The starting design is a 64-residue minibinder with two helices, set against a bacterial N-acetyltransferase domain-containing protein. All structures and shifts in binding described here are computed, and none has been checked by experiment.

Target sequence: MFHLRPIQAKDNAAIAQIIRHVSKEFGLAPESGFAVADPILDNLFQVYDAAHAAYWVVVDENDQVFGGGGLSPLQGDNSILEIQKMYFLPELRGLGFAKKILENAFIFAQENGYKSCYLETTKELWQAVKLYEKLGFVHLDKPKGHTGHSHACEIWMLKQL

Starting binder: MITKEELLEARNRTFEALKEMKKEFLEEVRRRGLDEEEMERKFNIFAENVEMKFDFLALDLFGD

Modelled complex:
């Protein structure tokens, strides 16, 4: 049985390991600007312990971490929250936790006065793109802000809240 | 009409089938002397799209 909860400091090592493992599965190169190259990966609790940021992990009955996702202000445009670091081990995929994290993120954004959420992803993960479309994200012709990975991510999407 | 329990069972069978497919695929890649790391990466991306289909189906069918 899995459940969602806010990240805690004790989760830093586990979520970092998951992100690195999943990124390797898809061959995401560090030079492309994906999460593997992010020097803050080992301190996610501290990164998301901020007024307009949040991160959730999905844990089992033994409080073991299987994935997570969150959001923080878009670099270069603080009027938008960016969905970030959505990673799941295979055991968690297909159980609806991507939607559950995103719904929490939308509520968090609205409670903090934000009008939209933004994400970047790749064409290769086309089923995830269909899920985001179903959840109200629409495609943009160009990226917003300057995330450092917009060119590596060919898909830029925005949801009005 | 499929139930949530039947969808979960289909998911679990599909994930087990993907594991077997990966083993067979990589054995063939090795036998042909192809780039195993690149071929595994391509298989993992394919598998993730299949796995994520179940997230989409749960949402589409049940609002989950």
């Amino acid at each position: 049985m899995f459940h969602l909860r806010p990240i805690q400091a004790k989760d830093n090592a586990a979520i970092a390991q998951i992100i690195r493992h999943v990124s390797k599965e898809f061959g995401l190169a560090p030079e492309s600007g994906f999460a593997v190259a992010d020097p803050i990966l080992d301190n996610l609790f501290q990164v998301y312990d901020a007024a307009h940021a949040a991160y959730w992990v999905v844990v089992d009955e033994n409080d073991q971490v299987f994935g997570g996702g969150g959001l923080s202000p878009l670099q270069g445009d603080n009027s938008i929250l960016e969905i970030q670091k959505m990673y799941f081990l295979p055991e968690l995929r297909g159980l609806g936790f991507a939607k559950k994290i995103l719904e929490n993120a939308f509520i968090f954004a609205q409670e903090n006065g934000y009008k939209s959420c933004y994400l970047e992803t790749t064409k290769e993960l086309w089923q995830a793109v269909k899920l985001y479309e179903k959840l109200g994200f629409v495609h943009l012709d160009k990226p917003k802000g300057h995330t450092g990975h917009s060119h590596a991510c060919e898909i830029w999407m925005l949801k009005q809240l | 009409m499929i139930t949530k329990e039947e969808l979960l069972e289909a998911r679990n069978r599909t994930f087990e089938a993907l594991k077997e497919m990966k083993k067979e695929f990589l054995e063939e890649v090795r036998r042909r002397g192809l780039d195993e790391e690149e071929m595994e990466r391509k298989f993992n991306i394919f598998a993730e799209n299949v796995e994520m289909k179940f997230d989409f189906l749960a949402l589409d069918l049940f609002g989950d």

The binder's second helix supplies most of the interface. Its early turns lie by the target's Phe26 and Glu124, its middle passes between Arg93 and Gln127, and its far end reaches Lys99 and Lys134. From the first helix, binder residues Arg11 and Phe15 meet the target stretch from Pro90 to Leu95. Each mutant is made from, and compared with, the best design so far, which we'll call the template.

The first mutant combines Arg11→Tyr, Asp55→Thr and Phe56→Val, and its complex is predicted to be far less tight than the template's. In the template, Arg11 and Asp55 hydrogen-bond to the target backbone around Gly94, while Phe56 rests against the target's Lys130 and Lys134. The mutant cannot be placed reliably, and the blame can't be divided among its changes.

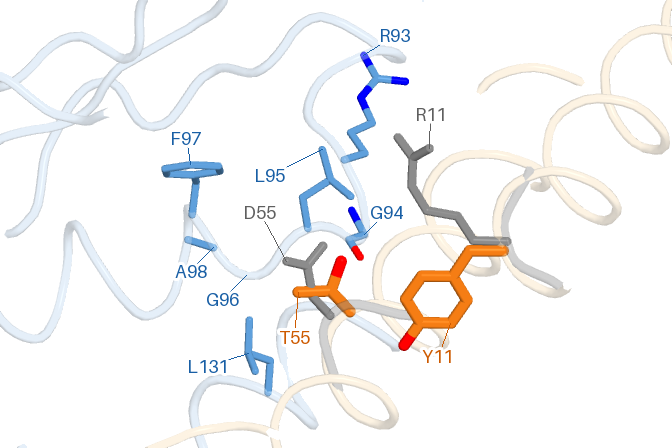
Arg11→Tyr and Asp55→Thr overlaid on the template's pose near target Arg93 to Ala98, with old side chains gray, new ones orange and target residues blue. Throughout, dashed lines are the polar contacts of just the one model drawn; the text follows the consensus of the predictions, so the two can differ.

Per the model, Met52→Val probably lowers affinity a great deal. Met52, midway along the second helix, touches the target's Gln127 and Ala128. Valine's contacts are uncertain, but a short, branched side chain may be unable to match methionine's reach.

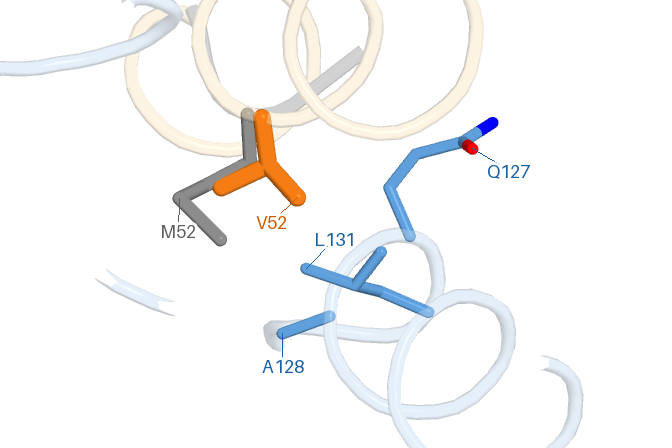
Met52→Val beside target Gln127, Ala128 and Leu131.

With Asp55→Ser installed, the design is expected to be a far weaker binder. Asp55 hydrogen-bonds to the backbone of the target's Gly94 and Gly96, and a carboxylate is well suited to exposed backbone NH groups. There is no dependable structure for serine, which is shorter and uncharged and may fail to hold this loop.

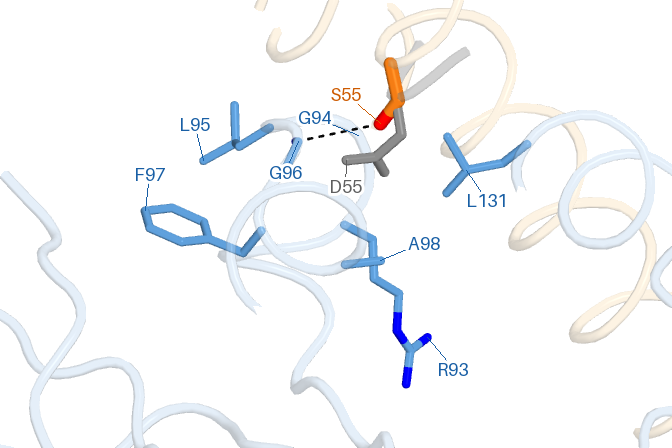
Asp55→Ser with target Arg93 to Ala98 and Leu131.

The model says Asn49→Thr greatly weakens the interface. From the second helix, Asn49 hydrogen-bonds to the backbone of the target's Glu124, Trp126 and Gln127, where a loop turns into a helix. The mutant's placement is unclear, but threonine lacks the amide and branches close to the backbone, and both could count against it.

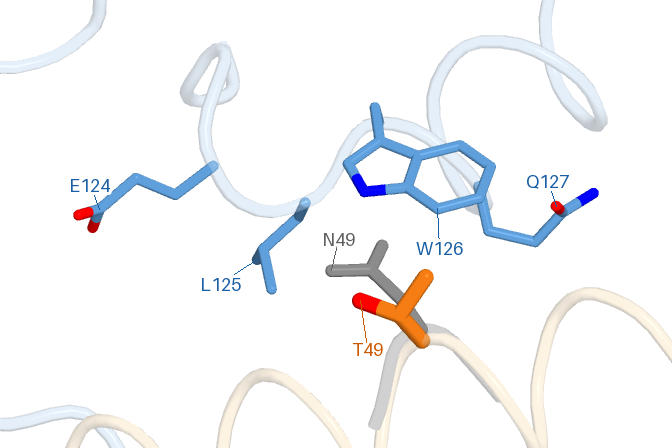
Asn49→Thr overlaid on the template's pose, with target Glu124 to Gln127.

Introducing Asp64→Tyr sharply lowers predicted affinity. Asp64, at the binder's C-terminus, only grazes the target's Gly96 and Lys99, and the mutant has no trustworthy bound structure. Such light contacts don't explain so large a loss.

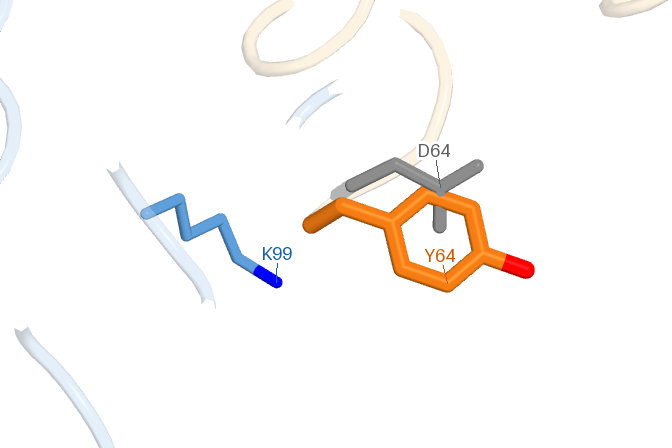
Asp64→Tyr overlaid on the template's pose near target Lys99.

The variant carrying Arg41→Lys, Ile45→Glu and Asn49→Met is computed to bind far less tightly than the template. Along the second helix, Arg41 forms a salt bridge with the target's Glu124, and Ile45 touches both that residue and Phe26. The new contacts are unresolved. Glu45 might repel Glu124, and methionine cannot reproduce asparagine's hydrogen bonds, but neither effect is isolated.

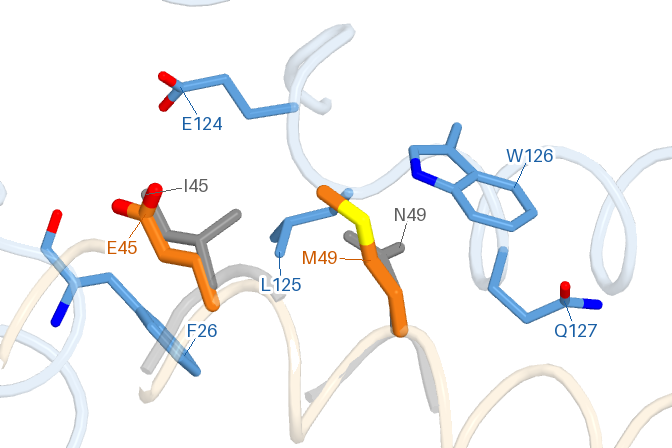
Asn49→Met and Ile45→Glu overlaid on the template's pose, with target Phe26 and Glu124 to Gln127.

According to the model, Glu51→Met probably boosts affinity, and this mutant becomes the template. Glu51, on the second helix, forms a salt bridge with the target's Arg93. Methionine gives that up but stays in contact, perhaps fitting better along the arginine's hydrocarbon stem. Nearby, the binder's Phe15 shifts from Arg93 to the target's Pro90 and Glu91, and a hydrogen bond from Asp55 moves from target Gly94 to Leu95.

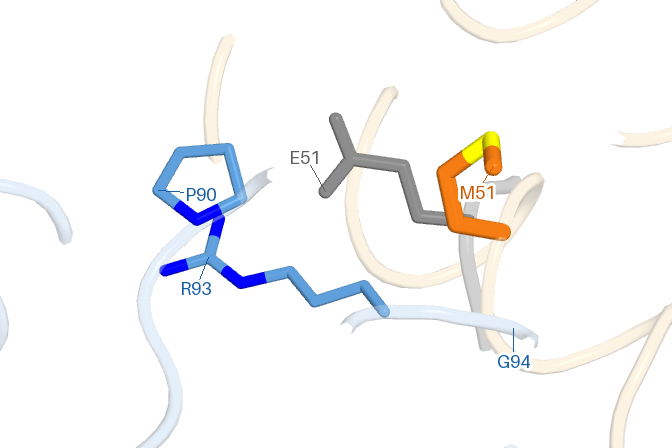
Glu51→Met beside target Pro90, Arg93 and Gly94.

With Ile45→Pro in place, predicted binding is far poorer. Ile45 leans on the target's Glu124, whereas proline touches Phe26. The binder also loses Arg41's salt bridge and Asn49's hydrogen bonds to target Trp126 and Gln127. Proline has no backbone NH to sustain a helix, so it plausibly distorts the turns on either side.

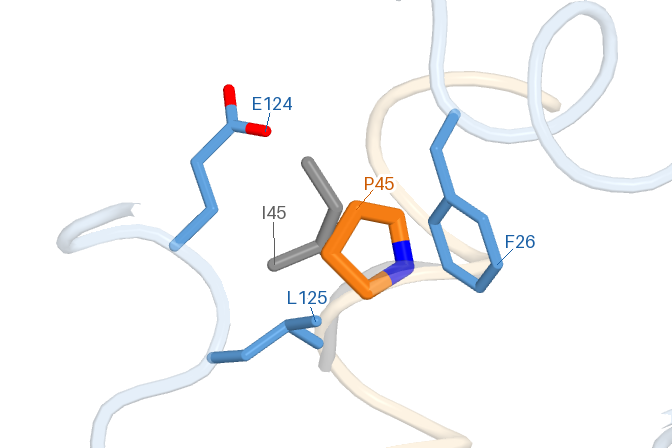
Ile45→Pro among target Phe26, Glu124 and Leu125.

The model has Phe15→His, Glu48→Phe and Asn49→Gln together greatly strengthening the interface, and all three enter the template. Glu48 touches the target's Phe26 and Leu125 and, by this stage, forms a salt bridge with Arg93. Phe48 gives up the charge but keeps those neighbors and adds Ala128, a largely nonpolar setting that should suit a ring. His15 retains target Pro90 but not Glu91, and Gln49 keeps the bonds to Glu124 and Gln127 but not Trp126. Phe48 is a tempting explanation, though this mutant can't assign credit.

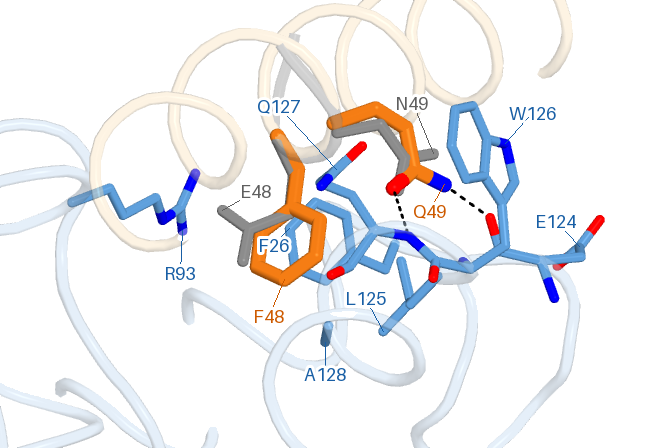
Asn49→Gln and Glu48→Phe with target Phe26, Arg93 and Glu124 to Ala128.

Introducing Arg11→Val, Phe48→Glu and Asp60→Thr cuts computed affinity steeply. No reliable structure emerges, but the changes remove the arginine that bonds to the target backbone, the ring beside target Phe26, and the acid that pairs with target Lys134. Any of these losses could contribute.

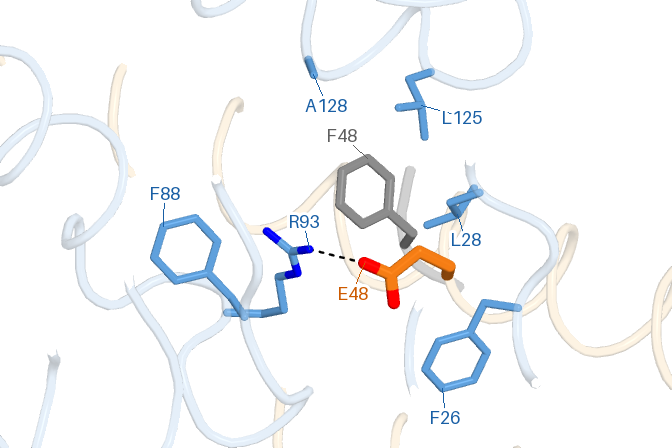
Phe48→Glu among target Phe26, Arg93, Leu125 and Ala128.

The Asp55→Tyr variant is predicted to hold the target far less tightly than the template does. Here Asp55 bonds to the backbone of the target's Leu95 and Gly96 and touches Leu131. Where tyrosine would settle is uncertain. Since small serine and bulky tyrosine both fare badly, the site seems to need aspartate's particular length and charge.

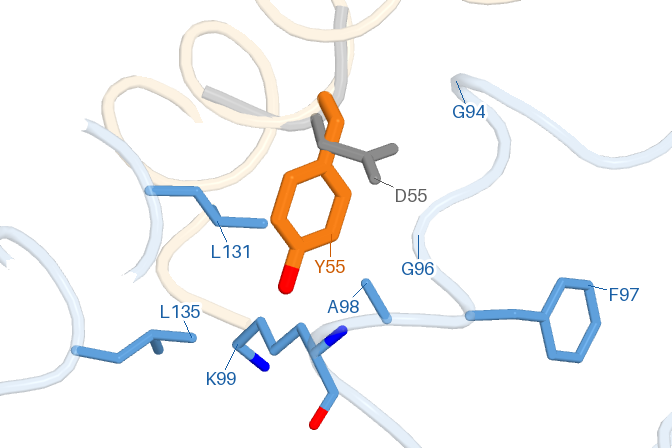
Asp55→Tyr overlaid on the template's pose near target Gly94, Gly96, Leu131 and Leu135.

Per the model, Asn44→Arg probably reduces affinity by a wide margin. Asn44, on the second helix, hydrogen-bonds to the backbone of the target's Glu25 and touches Phe26. Arginine trades both for a salt bridge with Glu25. A charge pair on a long, flexible side chain may be worth less here than a short backbone bond.

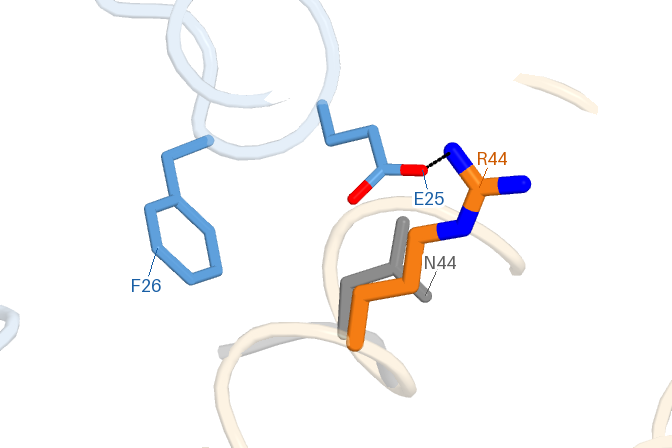
Asn44→Arg beside target Glu25 and Phe26.

With Arg11→His installed, the design is expected to prove a much inferior binder. Arg11 hydrogen-bonds to the backbone of the target's Pro90, Glu91 and Arg93. Histidine still lies against Gly94 and Leu95 but keeps only the Arg93 bond, and several contacts along the second helix shift. It likely lacks the reach and the spread of hydrogen-bond donors that arginine offers.

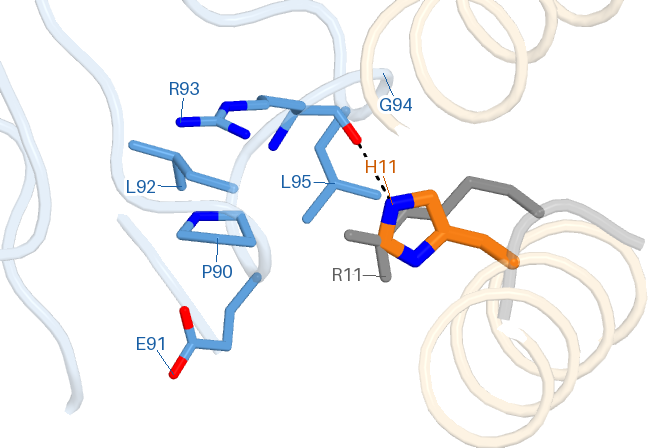
Arg11→His along target Pro90 to Leu95.

The model says Arg41→Tyr, Phe54→Ile and Leu59→Val together severely weaken the interface. In the template, Arg41 pairs with the target's Glu124, Phe54 covers Gly94, and Leu59 sits among Lys99, Lys134 and Leu135. Tyrosine can't form the salt bridge, and the other two side chains shrink. With the mutant's position in doubt, the cause stays open.

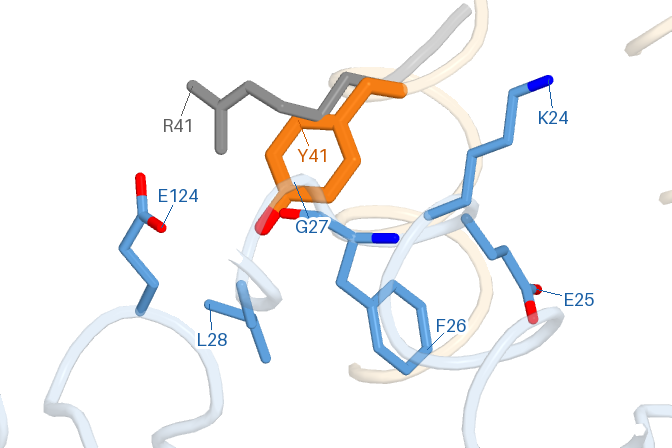
Arg41→Tyr overlaid on the template's pose near target Phe26, Gly27 and Glu124.

Introducing Gln49→Leu lowers predicted affinity. Leucine keeps glutamine's contacts with the target's Leu125, Trp126 and Gln127 but cannot make its backbone hydrogen bonds, and the binder's Phe48 loses touch with target Ala128. Filling the space apparently does only part of this position's job.

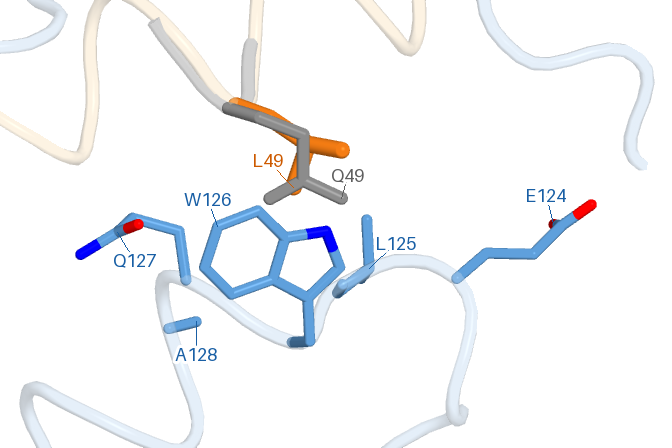
Gln49→Leu against target Glu124 to Ala128.

The Gln49→Asn variant forms a tighter modelled complex and becomes the template. Returning to the starting residue restores the hydrogen bond to target Trp126 while keeping those to Glu124 and Gln127. Elsewhere, the binder's Asp55 and Gly63 gain bonds to target Gly94 and Lys99, respectively. The shorter amide seems the better fit, which suggests that the earlier gain came from His15, Phe48 or both, in spite of Gln49.

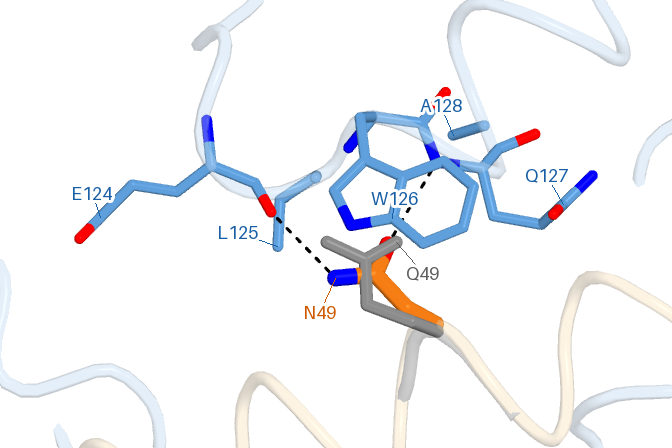
Gln49→Asn against target Glu124 to Ala128.

By the model's estimate, Phe54→Gln probably costs a great deal of affinity. Phe54 lies over the target's Gly94, where the lack of a side chain lets a flat ring approach the backbone. Glutamine can't be located with confidence, but a flexible polar group would plausibly make a poor cover.

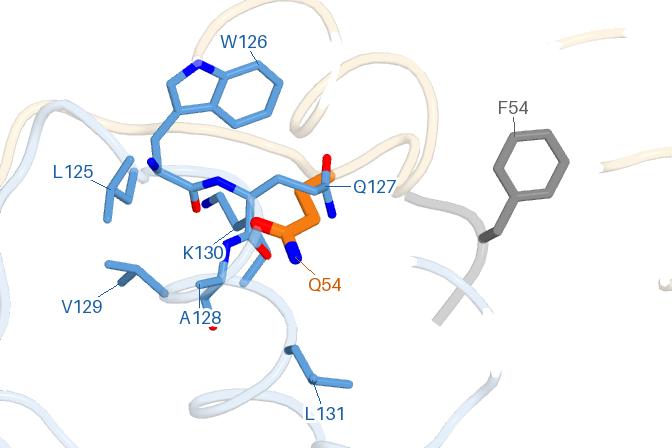
Phe54→Gln overlaid on the template's pose, with target Leu125 to Leu131.

With Leu59→Val installed, the design is predicted to be a roughly equivalent binder, so the template keeps leucine. Valine touches the same target residues, Lys99, Lys134 and Leu135. This tolerance hints that Arg41→Tyr, Phe54→Ile or both drove the loss when they accompanied this change, although that template differed at position 49.

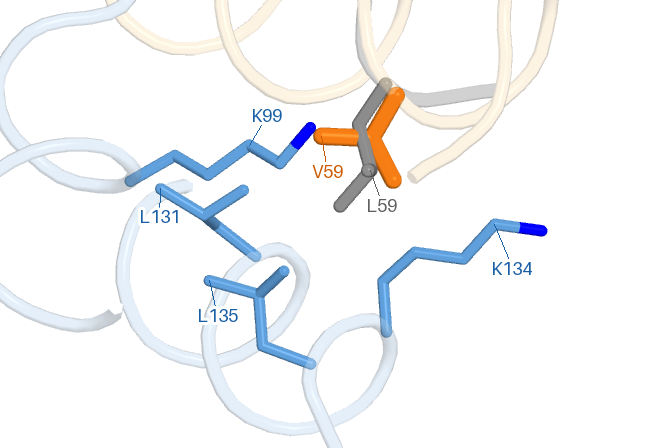
Leu59→Val among target Lys99, Leu131, Lys134 and Leu135.

The model says Met51→His leaves the interface about as strong as before, and methionine stays. Histidine also rests against the target's Arg93, while the binder's Arg11 gains a bond to target Pro90 and Asp55 loses its bond to Gly94. Contact with Arg93 seems to be enough here, with no need for a negative charge.

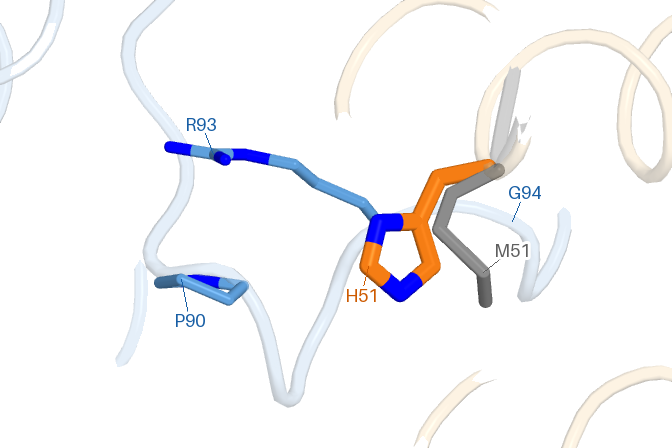
Met51→His beside target Pro90, Arg93 and Gly94.

The best design overall carries Phe15→His, Glu48→Phe and Glu51→Met, with asparagine back at position 49. It is predicted to bind far better than the starting design, and its interface is modelled with confidence.

Final binder: MITKEELLEARNRTHEALKEMKKEFLEEVRRRGLDEEEMERKFNIFAFNVMMKFDFLALDLFGD

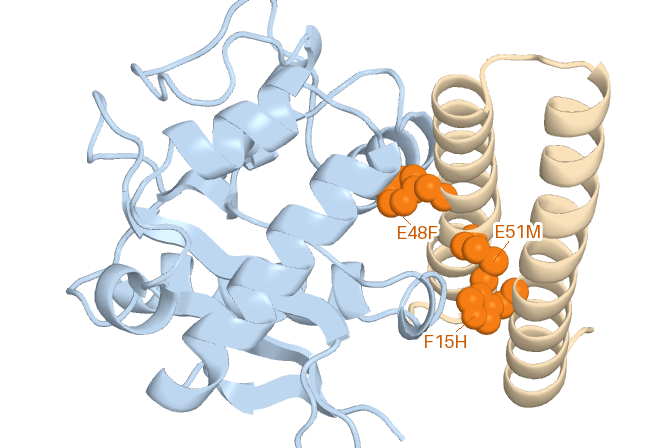
The whole final complex, with the target pale blue, the binder pale orange and side chains that differ from the start as orange spheres.

So what does this target want? The predictions favor side chains that hydrogen-bond to its backbone. On the binder, that means a long Arg11 reaching target Glu91 and Arg93, a compact Asn44 at Glu25, the Asn49 amide at Glu124, Trp126 and Gln127, and the Asp55 carboxylate at the loop from Gly94 to Gly96.

Between those anchors, they favor nonpolar contact: binder Met52 against target Gln127 and Ala128, Phe54 over Gly94, and probably Phe48 between Phe26 and Leu125, though its effect is never separated from that of His15. Beside target Arg93, position 51 does better with methionine than glutamate, and histidine serves about as well as methionine. Position 59 accepts leucine or valine. Binder Arg41 and Asp60 supply salt bridges at either end, but neither is tested alone.

The predictions argue against proline at position 45, a shorter branched residue at 52, glutamine at 54 and, for unclear reasons, tyrosine at the C-terminus. Above all, they disfavor replacing a side chain that already fits the target's backbone, even when the replacement offers a salt bridge.